The binder covers an exposed β-strand on the damage-inducible protein CinA from Alphaproteobacteria, along with the loop leading into it and helices on either side. The target sequence may be just one domain of the protein.

Target: MKQLTQSAINLIEICKQKNLKIGTAESCTGGLISSIITSISGSSEVFELGYVTYSNQSKIDLLKVNYRDIQDYGAVSRVVCSQMSSNIISLHPNINLSIAVSGIAGPKSDDTKKEVGLVYVSVSLNKKTLCKEYKFGEIGRDNVRLNTSIEAFEISYELASQL

Starting design, an 86-residue minibinder: GKIYYLDPIFKDGIMYMSIFDENGKELSYWVVDLSEVPEAKKLEGQKIKLRVSEKTFEEVVRLLKKGDVESMEKLLKLIRKEKISQ

A model of the two together, with the target as the first chain:
């Protein structure tokens, strides 16, 4: 919890320094990323909006994720997750940094080919997107969601720091 | 040095590139609009193998993170200098 909060504080501070606005697209984290951001004083200066696109259809309808890519790669994939973050940027011109997560928190996987703890974290900053794959294993639903959120903040900070 | 593989694919000026370690584990996946960097298309269809120090690989990643035209031009020069035969 302290690492989670500190990572979010670091992200908020660098976004303030760089005049960046944050948007989120959460699936497996269910709103945890945006909840942590908004729990920190001053977050309203940098946080614009968050989506919780828990179903495949909501990813298509709200984030304009390509249906064929969900069919071919699944929602828990680098192709779909990177669209989730990059499409926030194109849908919302006032957002410069977007964070998307998609994964299998458990306790069971609803995909016969993908294991519990498989998570993709994608961060888009302007015209570039970095997506990373994590295999946390069967560490418990809450821990998968927690670790996903920490990684999302860390990747976001890494990209913002290079501006 | 360590071995890294880069696998860029280009579509409509956008580069889609995975970076792998020597064991084939994906380290990162990048989607970067390189429409203003026409030399980047010279990488299309090439599976790139690098043998570099960790410090040099960190520079590759730093240039990707920065992502502007000048950084991408520097990245292309670095890749040309450091790439080895497959």
């Amino acid at each position: 919890m302290k690492q989670l909060t500190q990572s979010a504080i670091n992200l908020i501070e660098i976004c303030k320094q760089k005049n960046l606005k944050i948007g989120t697209a959460e699936s497996c984290t269910g709103g945890l990323i945006s909840s942590i951001i908004t729990s920190i004083s001053g977050s309203s200066e940098v946080f614009e909006l968050g989506y919780v696109t828990y179903s495949n259809q909501s990813k298509i309808d709200l984030l304009k994720v390509n249906y064929r890519d969900i069919q071919d790669y699944g929602a828990v994939s680098r192709v779909v997750c990177s669209q989730m973050s990059s499409n926030i940027i194109s849908l919302h011109p006032n957002i410069n940094l977007s964070i998307a997560v998609s994964g299998i928190a458990g306790p069971k996987s609803d995909d016969t080919k993908k294991e519990v703890g498989l998570v993709y974290v994608s961060v888009s900053l302007n015209k570039k997107t970095l997506c990373k794959e994590y295999k946390f294993g069967e560490i418990g639903r809450d821990n998968v969601r927690l670790n996903t959120s920490i990684e999302a903040f860390e990747i976001s900070y890494e990209l913002a720091s290079q501006l | 040095g360590k071995i890294y593989y880069l696998d860029p694919i280009f579509k409509d000026g956008i580069m889609y590139m995975s970076i792998f370690d020597e064991n084939g584990k994906e380290l990162s996946y990048w989607v970067v609009d390189l429409s203003e960097v026409p030399e980047a298309k010279k990488l299309e269809g090439q599976k790139i193998k690098l043998r570099v120090s960790e410090k040099t690989f960190e520079e590759v990643v730093r240039l990707l993170k920065k992502g502007d035209v000048e950084s991408m031009e520097k990245l292309l020069k670095l890749i040309r200098k450091e790439k080895i035969s497959q």

The binder's fourth strand pairs with the target's K127, T129 and C131, while the end of its second helix meets target K128, E158, L159 and Q162. All structures and binding effects here are computational predictions, with nothing measured at the bench. Mutations are always in the binder, and each mutant is built from, and compared with, the best design so far.

## Mutant 1: K65E

K65, in the second helix, forms a salt bridge with target E158, rests against L159 and Q162, and hydrogen bonds through its backbone to K128. As a result of K65E, predicted affinity increases, and the mutation is kept.

E65 retains the packing and backbone bond but puts a like charge beside E158, and binder K66 loses its own bond to K128. The contacts don't explain the gain. Possibly a positive charge is unwelcome so near the target's K128.

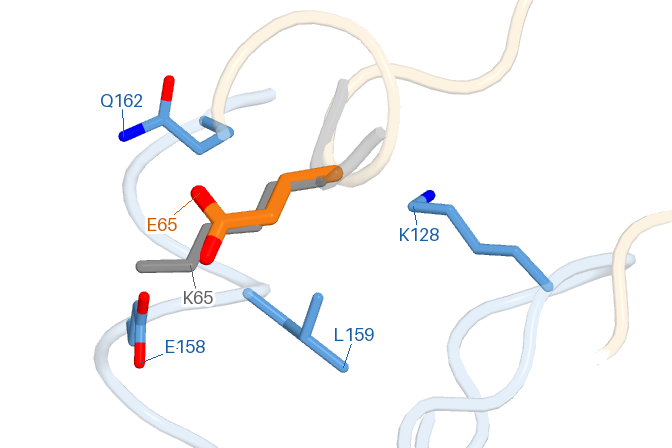
K65E with target K128, E158, L159 and Q162; in the close-ups the old side chain is gray, the new one orange and target residues blue. In every panel, a dashed line is a polar contact in that particular model; the text follows the consensus of the predictions, so the two can differ.

## Mutant 2: Y29Q

Y29, on the pairing strand, lies against target R78 and C131 and shares a backbone hydrogen bond with C131. With Y29Q, the binder is predicted to bind much less readily.

Glutamine keeps the backbone bond and the R78 contact but stops packing against C131, and binder E65 slips off target E158 and L159. The broad aromatic ring probably fills this spot better than a thin polar chain.

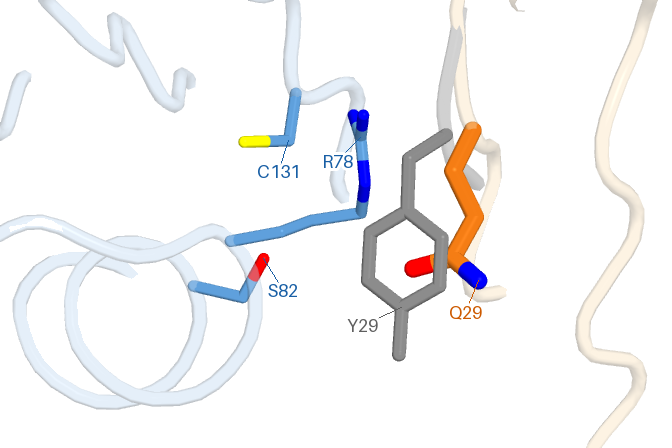
Y29Q with target R78, S82 and C131.

## Mutant 3: W30F, V32I, D33E, R62H

W30 sits against target L130 and L159, V32 against K128, and D33 pairs with K127. R62 only grazes Q162. Following these mutations, modelled binding is far weaker.

I32 and E33 preserve their contacts, but F30 no longer reaches L159, H62 makes no lasting contact, and E65 loses its packing on the target helix. The smaller ring at 30 is a plausible cause, though it isn't tested alone.

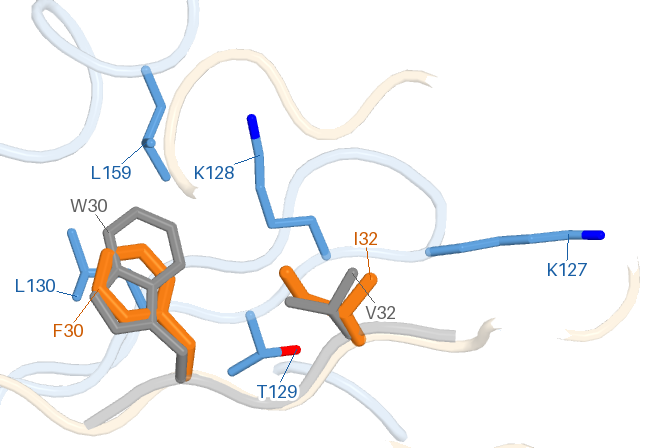
W30F and V32I with target K127, K128, T129, L130 and L159.

## Mutant 4: E65H

E65 touches target E158, L159 and Q162, with its backbone bonded to K128. The E65H variant is computed to bind less strongly than the best design so far.

Histidine keeps all of that and swaps the charge clash with E158 for a hydrogen bond. That looks better on paper, so the contacts don't account for the loss.

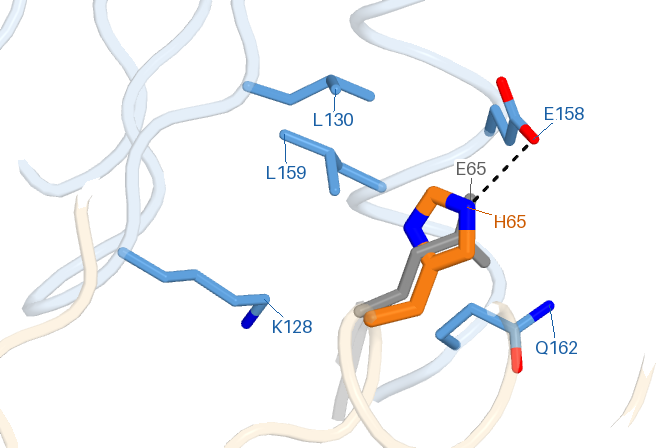
E65H with target K128, L130, E158, L159 and Q162.

## Mutant 5: S28E

S28, on the pairing strand, just brushes target L130 and C131. The S28E variant's predicted binding outperforms the best design so far, so E28 joins E65.

Glutamate reaches target L130 and K132. Binder W30 also picks up K128, while E65 lets go of L159. The extra length and a negative charge near K132 likely help, although no salt bridge appears there.

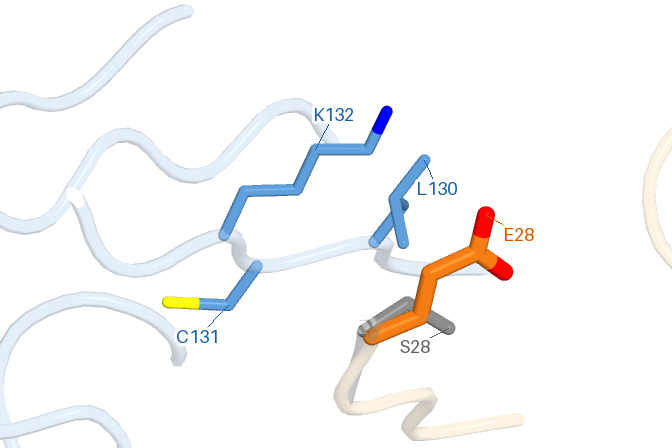
S28E with target L130, C131 and K132.

## Mutant 6: S35E

S35 is in the loop after the pairing strand, in slight contact with target K127. The predicted outcome of S35E is a large loss of binding.

The binder can no longer be placed reliably on the target. An acid near a lysine sounds helpful, and serine's faint contact doesn't explain the result.

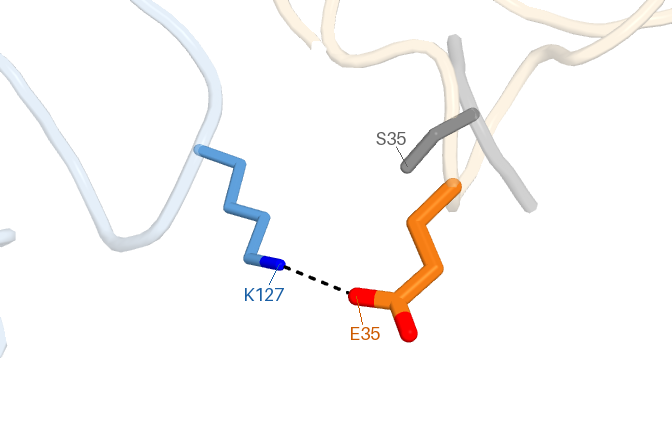
S35E with target K127.

## Mutant 7: E28R

E28 lies across target L130 and K132. As a result of E28R, predicted affinity drops sharply.

No dependable bound arrangement emerges. Arginine is long enough to reach the same residues, so repulsion from K132 is the likely problem.

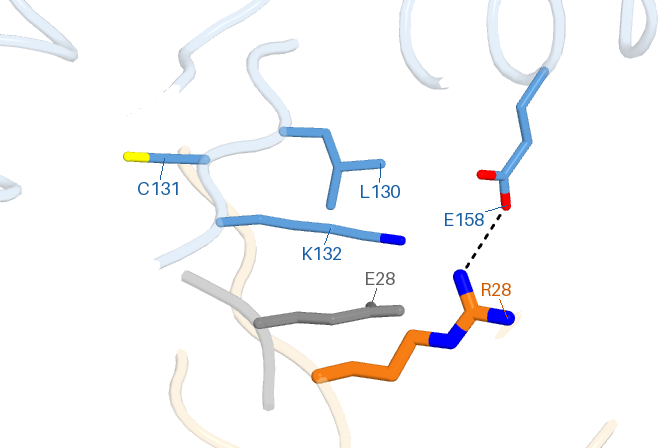
E28R with target L130, C131, K132 and E158.

## Mutant 8: E82L

Binder E82, in the third helix, has no lasting contact with the target. With E82L, the binder is expected to bind about as before.

Leucine stays clear of the target too, which presumably explains the indifference. The mutation isn't kept.

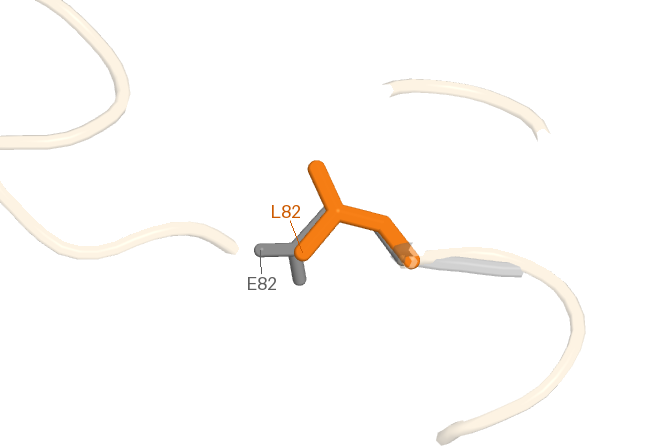
E82L, with no target residue close enough to draw.

## Mutant 9: E58K

E58 is in the second helix, off the interface. Following E58K, modelled binding is about as strong as before, and E58 stays.

Lysine makes no persistent contact either. The charge reversal is probably too far from the target to matter.

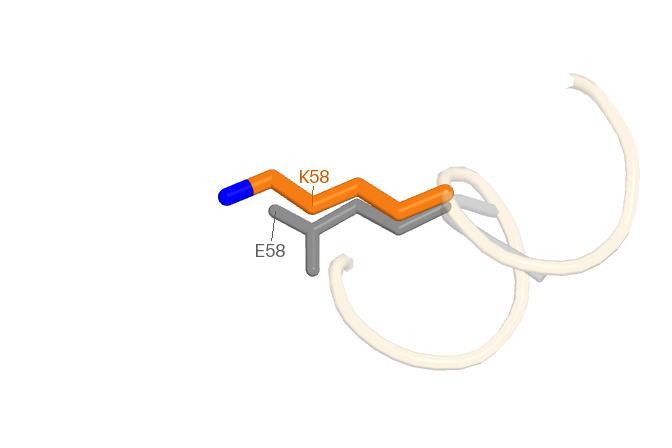
E58K, with no target residue near enough to show.

## Mutant 10: E28I, D33Q, L64F, K66A

E28 touches target L130 and K132, and D33 by now adds a salt bridge to its pairing with K127. L64 bonds through its backbone to K128, while K66 skims K128 and Q162. This variant is computed to bind far less strongly than the best design so far.

Its position on the target becomes uncertain. Removing two acids that face target lysines could be responsible, but the four mutations can't be separated.

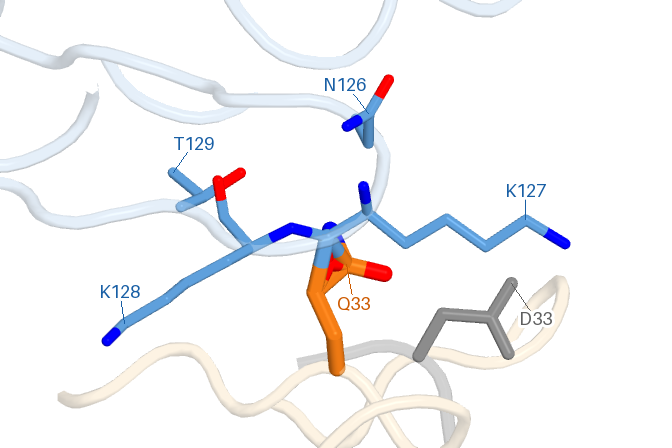
D33Q with target N126, K127, K128 and T129.

## Mutant 11: L63Y

L63, in the second helix, doesn't steadily touch the target. The L63Y variant's predicted binding roughly matches the best design so far.

The larger tyrosine finds no partner on the target either, and isn't carried forward.

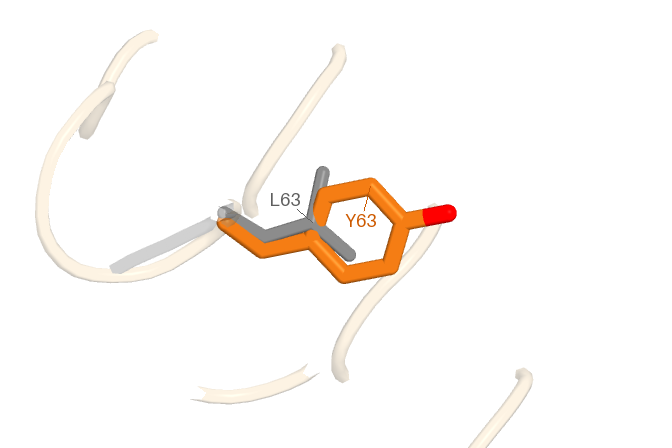
L63Y, with no target residue in drawing range.

## Mutant 12: P8I

P8 occupies a binder loop outside the interface. The predicted outcome of P8I is essentially no change, so proline stays.

Isoleucine also remains out of contact, and binding apparently doesn't rely on proline's rigidity here.

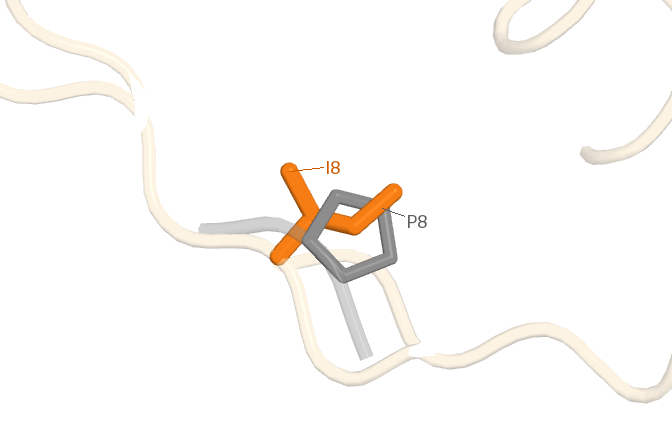
P8I, with no target residue close enough to appear.

## Mutant 13: E26Q, E28Q, D33L, E36R

E26, in a loop, forms a salt bridge with target R78, and D33 forms one with K127. E28 rests on L130 and K132, and E36 on K127. As a result of these mutations, predicted affinity falls steeply.

There is no trustworthy model of the complex. Each mutation removes an acid beside a basic target residue, so lost charge complementarity is a reasonable reading of the group as a whole.

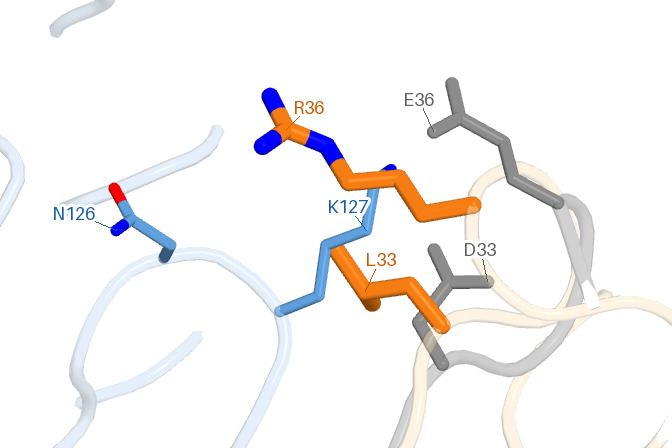
D33L and E36R with target N126 and K127, the variant laid onto the earlier design's pose.

## Mutant 14: F20L, T56I, E65L, K81R

F20, T56 and K81 are off the interface. E65 touches target Q162, bonds through its backbone to K128 and sits near the like charge of E158. With these mutations, the binder is predicted to bind more readily, and all four are kept.

L65 retains the backbone bond and lies against both E158 and Q162 without a charge clash. The other three still make no steady target contact. That makes leucine at 65 the likeliest contributor, but this mutant doesn't isolate it.

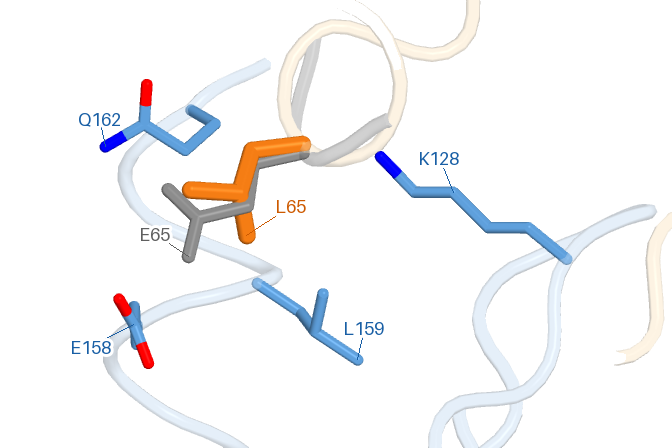
E65L with target K128, E158, L159 and Q162.

## Mutant 15: S18E, E26W, V31Y, L64E

S18 grazes target R78, and E26 holds it in a salt bridge. V31 and L64 make backbone hydrogen bonds to T129 and K128, respectively. Following these mutations, modelled binding is much weaker.

The binder has no well-defined placement. The lost salt bridge, crowding by tyrosine at the paired strands or a charge replacing L64 could each contribute.

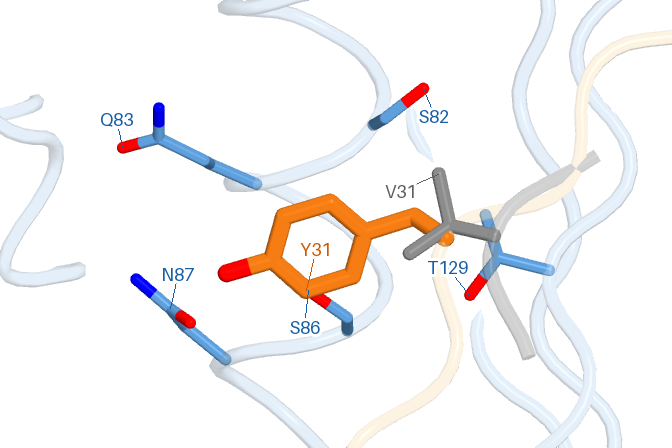
V31Y with target S82, Q83, S86, N87 and T129.

## Mutant 16: L65K

L65 nestles against target E158 and Q162, its backbone bonded to K128. The L65K variant, which restores the starting residue, is computed to bind far less strongly than the best design so far.

Lysine touches L159 and Q162 but doesn't recover its salt bridge with E158. Binder residues 64 and 65 both lose their bonds to K128, W30 trades K128 for T129, and the bridge from D33 to K127 goes. As in mutant 1, lysine seems a poor fit, perhaps because of the target's positive charge nearby.

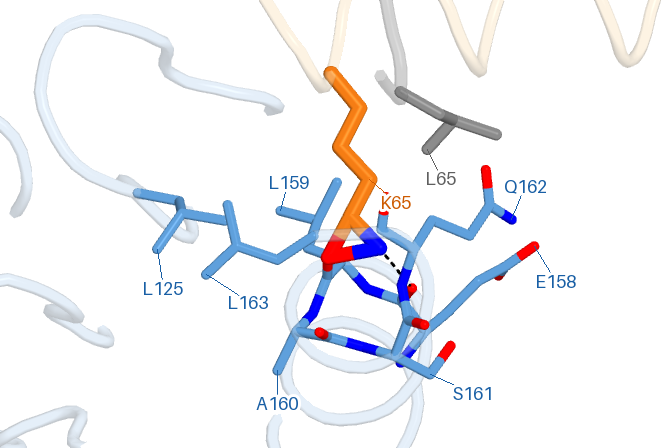
L65K with target L125, E158, L159, A160, S161, Q162 and L163.

## Mutant 17: S18Y, E28Y, Y29N, V31Y

S18 lightly touches target R78, and E28 covers L130 and K132. Y29 lies against R78 and C131, and the backbones of Y29 and V31 pair with C131 and T129. This variant's predicted binding falls far short of the best design so far.

No convincing complex forms. Losing the ring at 29 echoes mutant 2, but with three changes on the pairing strand, no single one can take the blame.

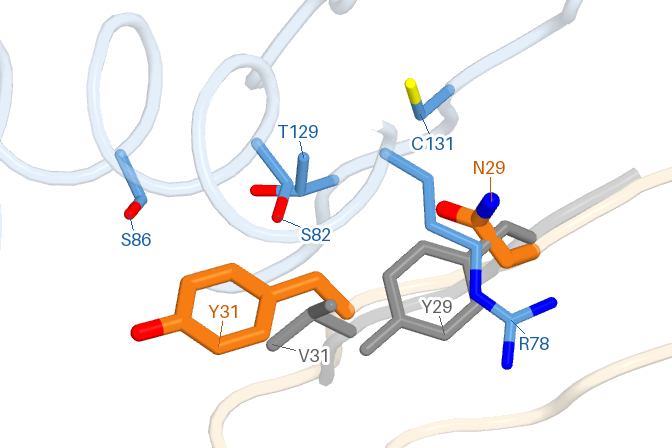
Y29N and V31Y with target R78, S82, S86, T129 and C131, the variant laid onto the earlier design's pose.

## Mutant 18: S35D

S35 still only brushes target K127. The predicted outcome of S35D is a large loss of binding.

Aspartate touches K127 just as lightly, but the surroundings shift. Binder E36 gains a hydrogen bond to the K127 backbone and contact with K128, while W30 loses K128 and L159, and D33 loses its salt bridge. Together with S35E, this suggests that an acid here disturbs how the loop and strand sit.

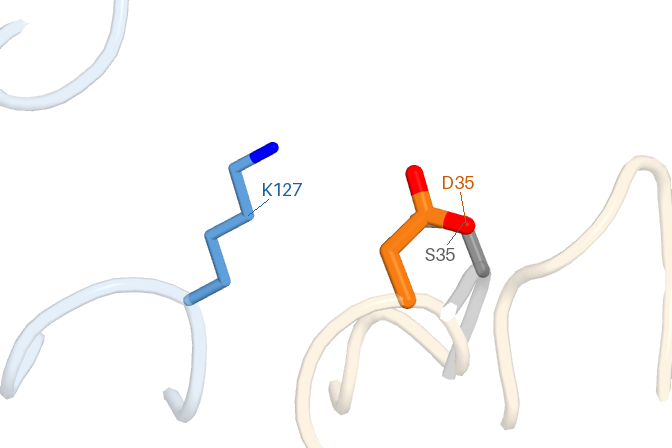
S35D with target K127.

## What this target wants

The best design overall is mutant 14, which differs from the start by F20L, S28E, T56I, K65L and K81R. It is predicted to bind far better than the starting design, with a confidently modelled interface.

Final design: GKIYYLDPIFKDGIMYMSILDENGKELEYWVVDLSEVPEAKKLEGQKIKLRVSEKIFEEVVRLLLKGDVESMEKLLKLIRREKISQ

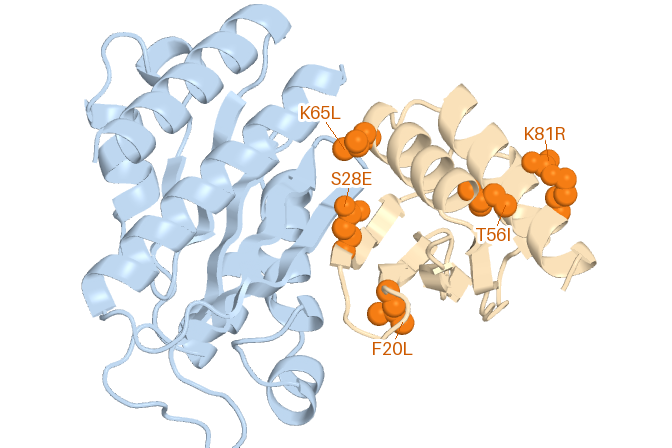
The whole final complex, with the target pale blue, the binder pale orange and the side chains that differ from the start as orange spheres.

The predictions favor a binder strand whose residues 29, 31 and 33 pair with the backbone of target C131, T129 and K127. They favor tyrosine at 29, against R78 and C131. The best design also keeps W30 across K128, L130 and L159, V32 against K128, and a compact V31, though these three are only changed in combination.

Around that core, the predictions favor acids facing the target's basic residues: E28 by K132 most clearly, then E26 by R78 and D33 by K127. At the end of the second helix, they favor backbone bonds from 64 and 65 to K128, with leucine at 65 in the best design and glutamate there preferred to lysine or histidine.

They argue against arginine at 28, lysine at 65, a small polar replacement for Y29, either acid at 35, and stripping several interface acids at once. The substitutions tried at binder positions 8, 58, 63 and 82, all outside the interface, make little predicted difference.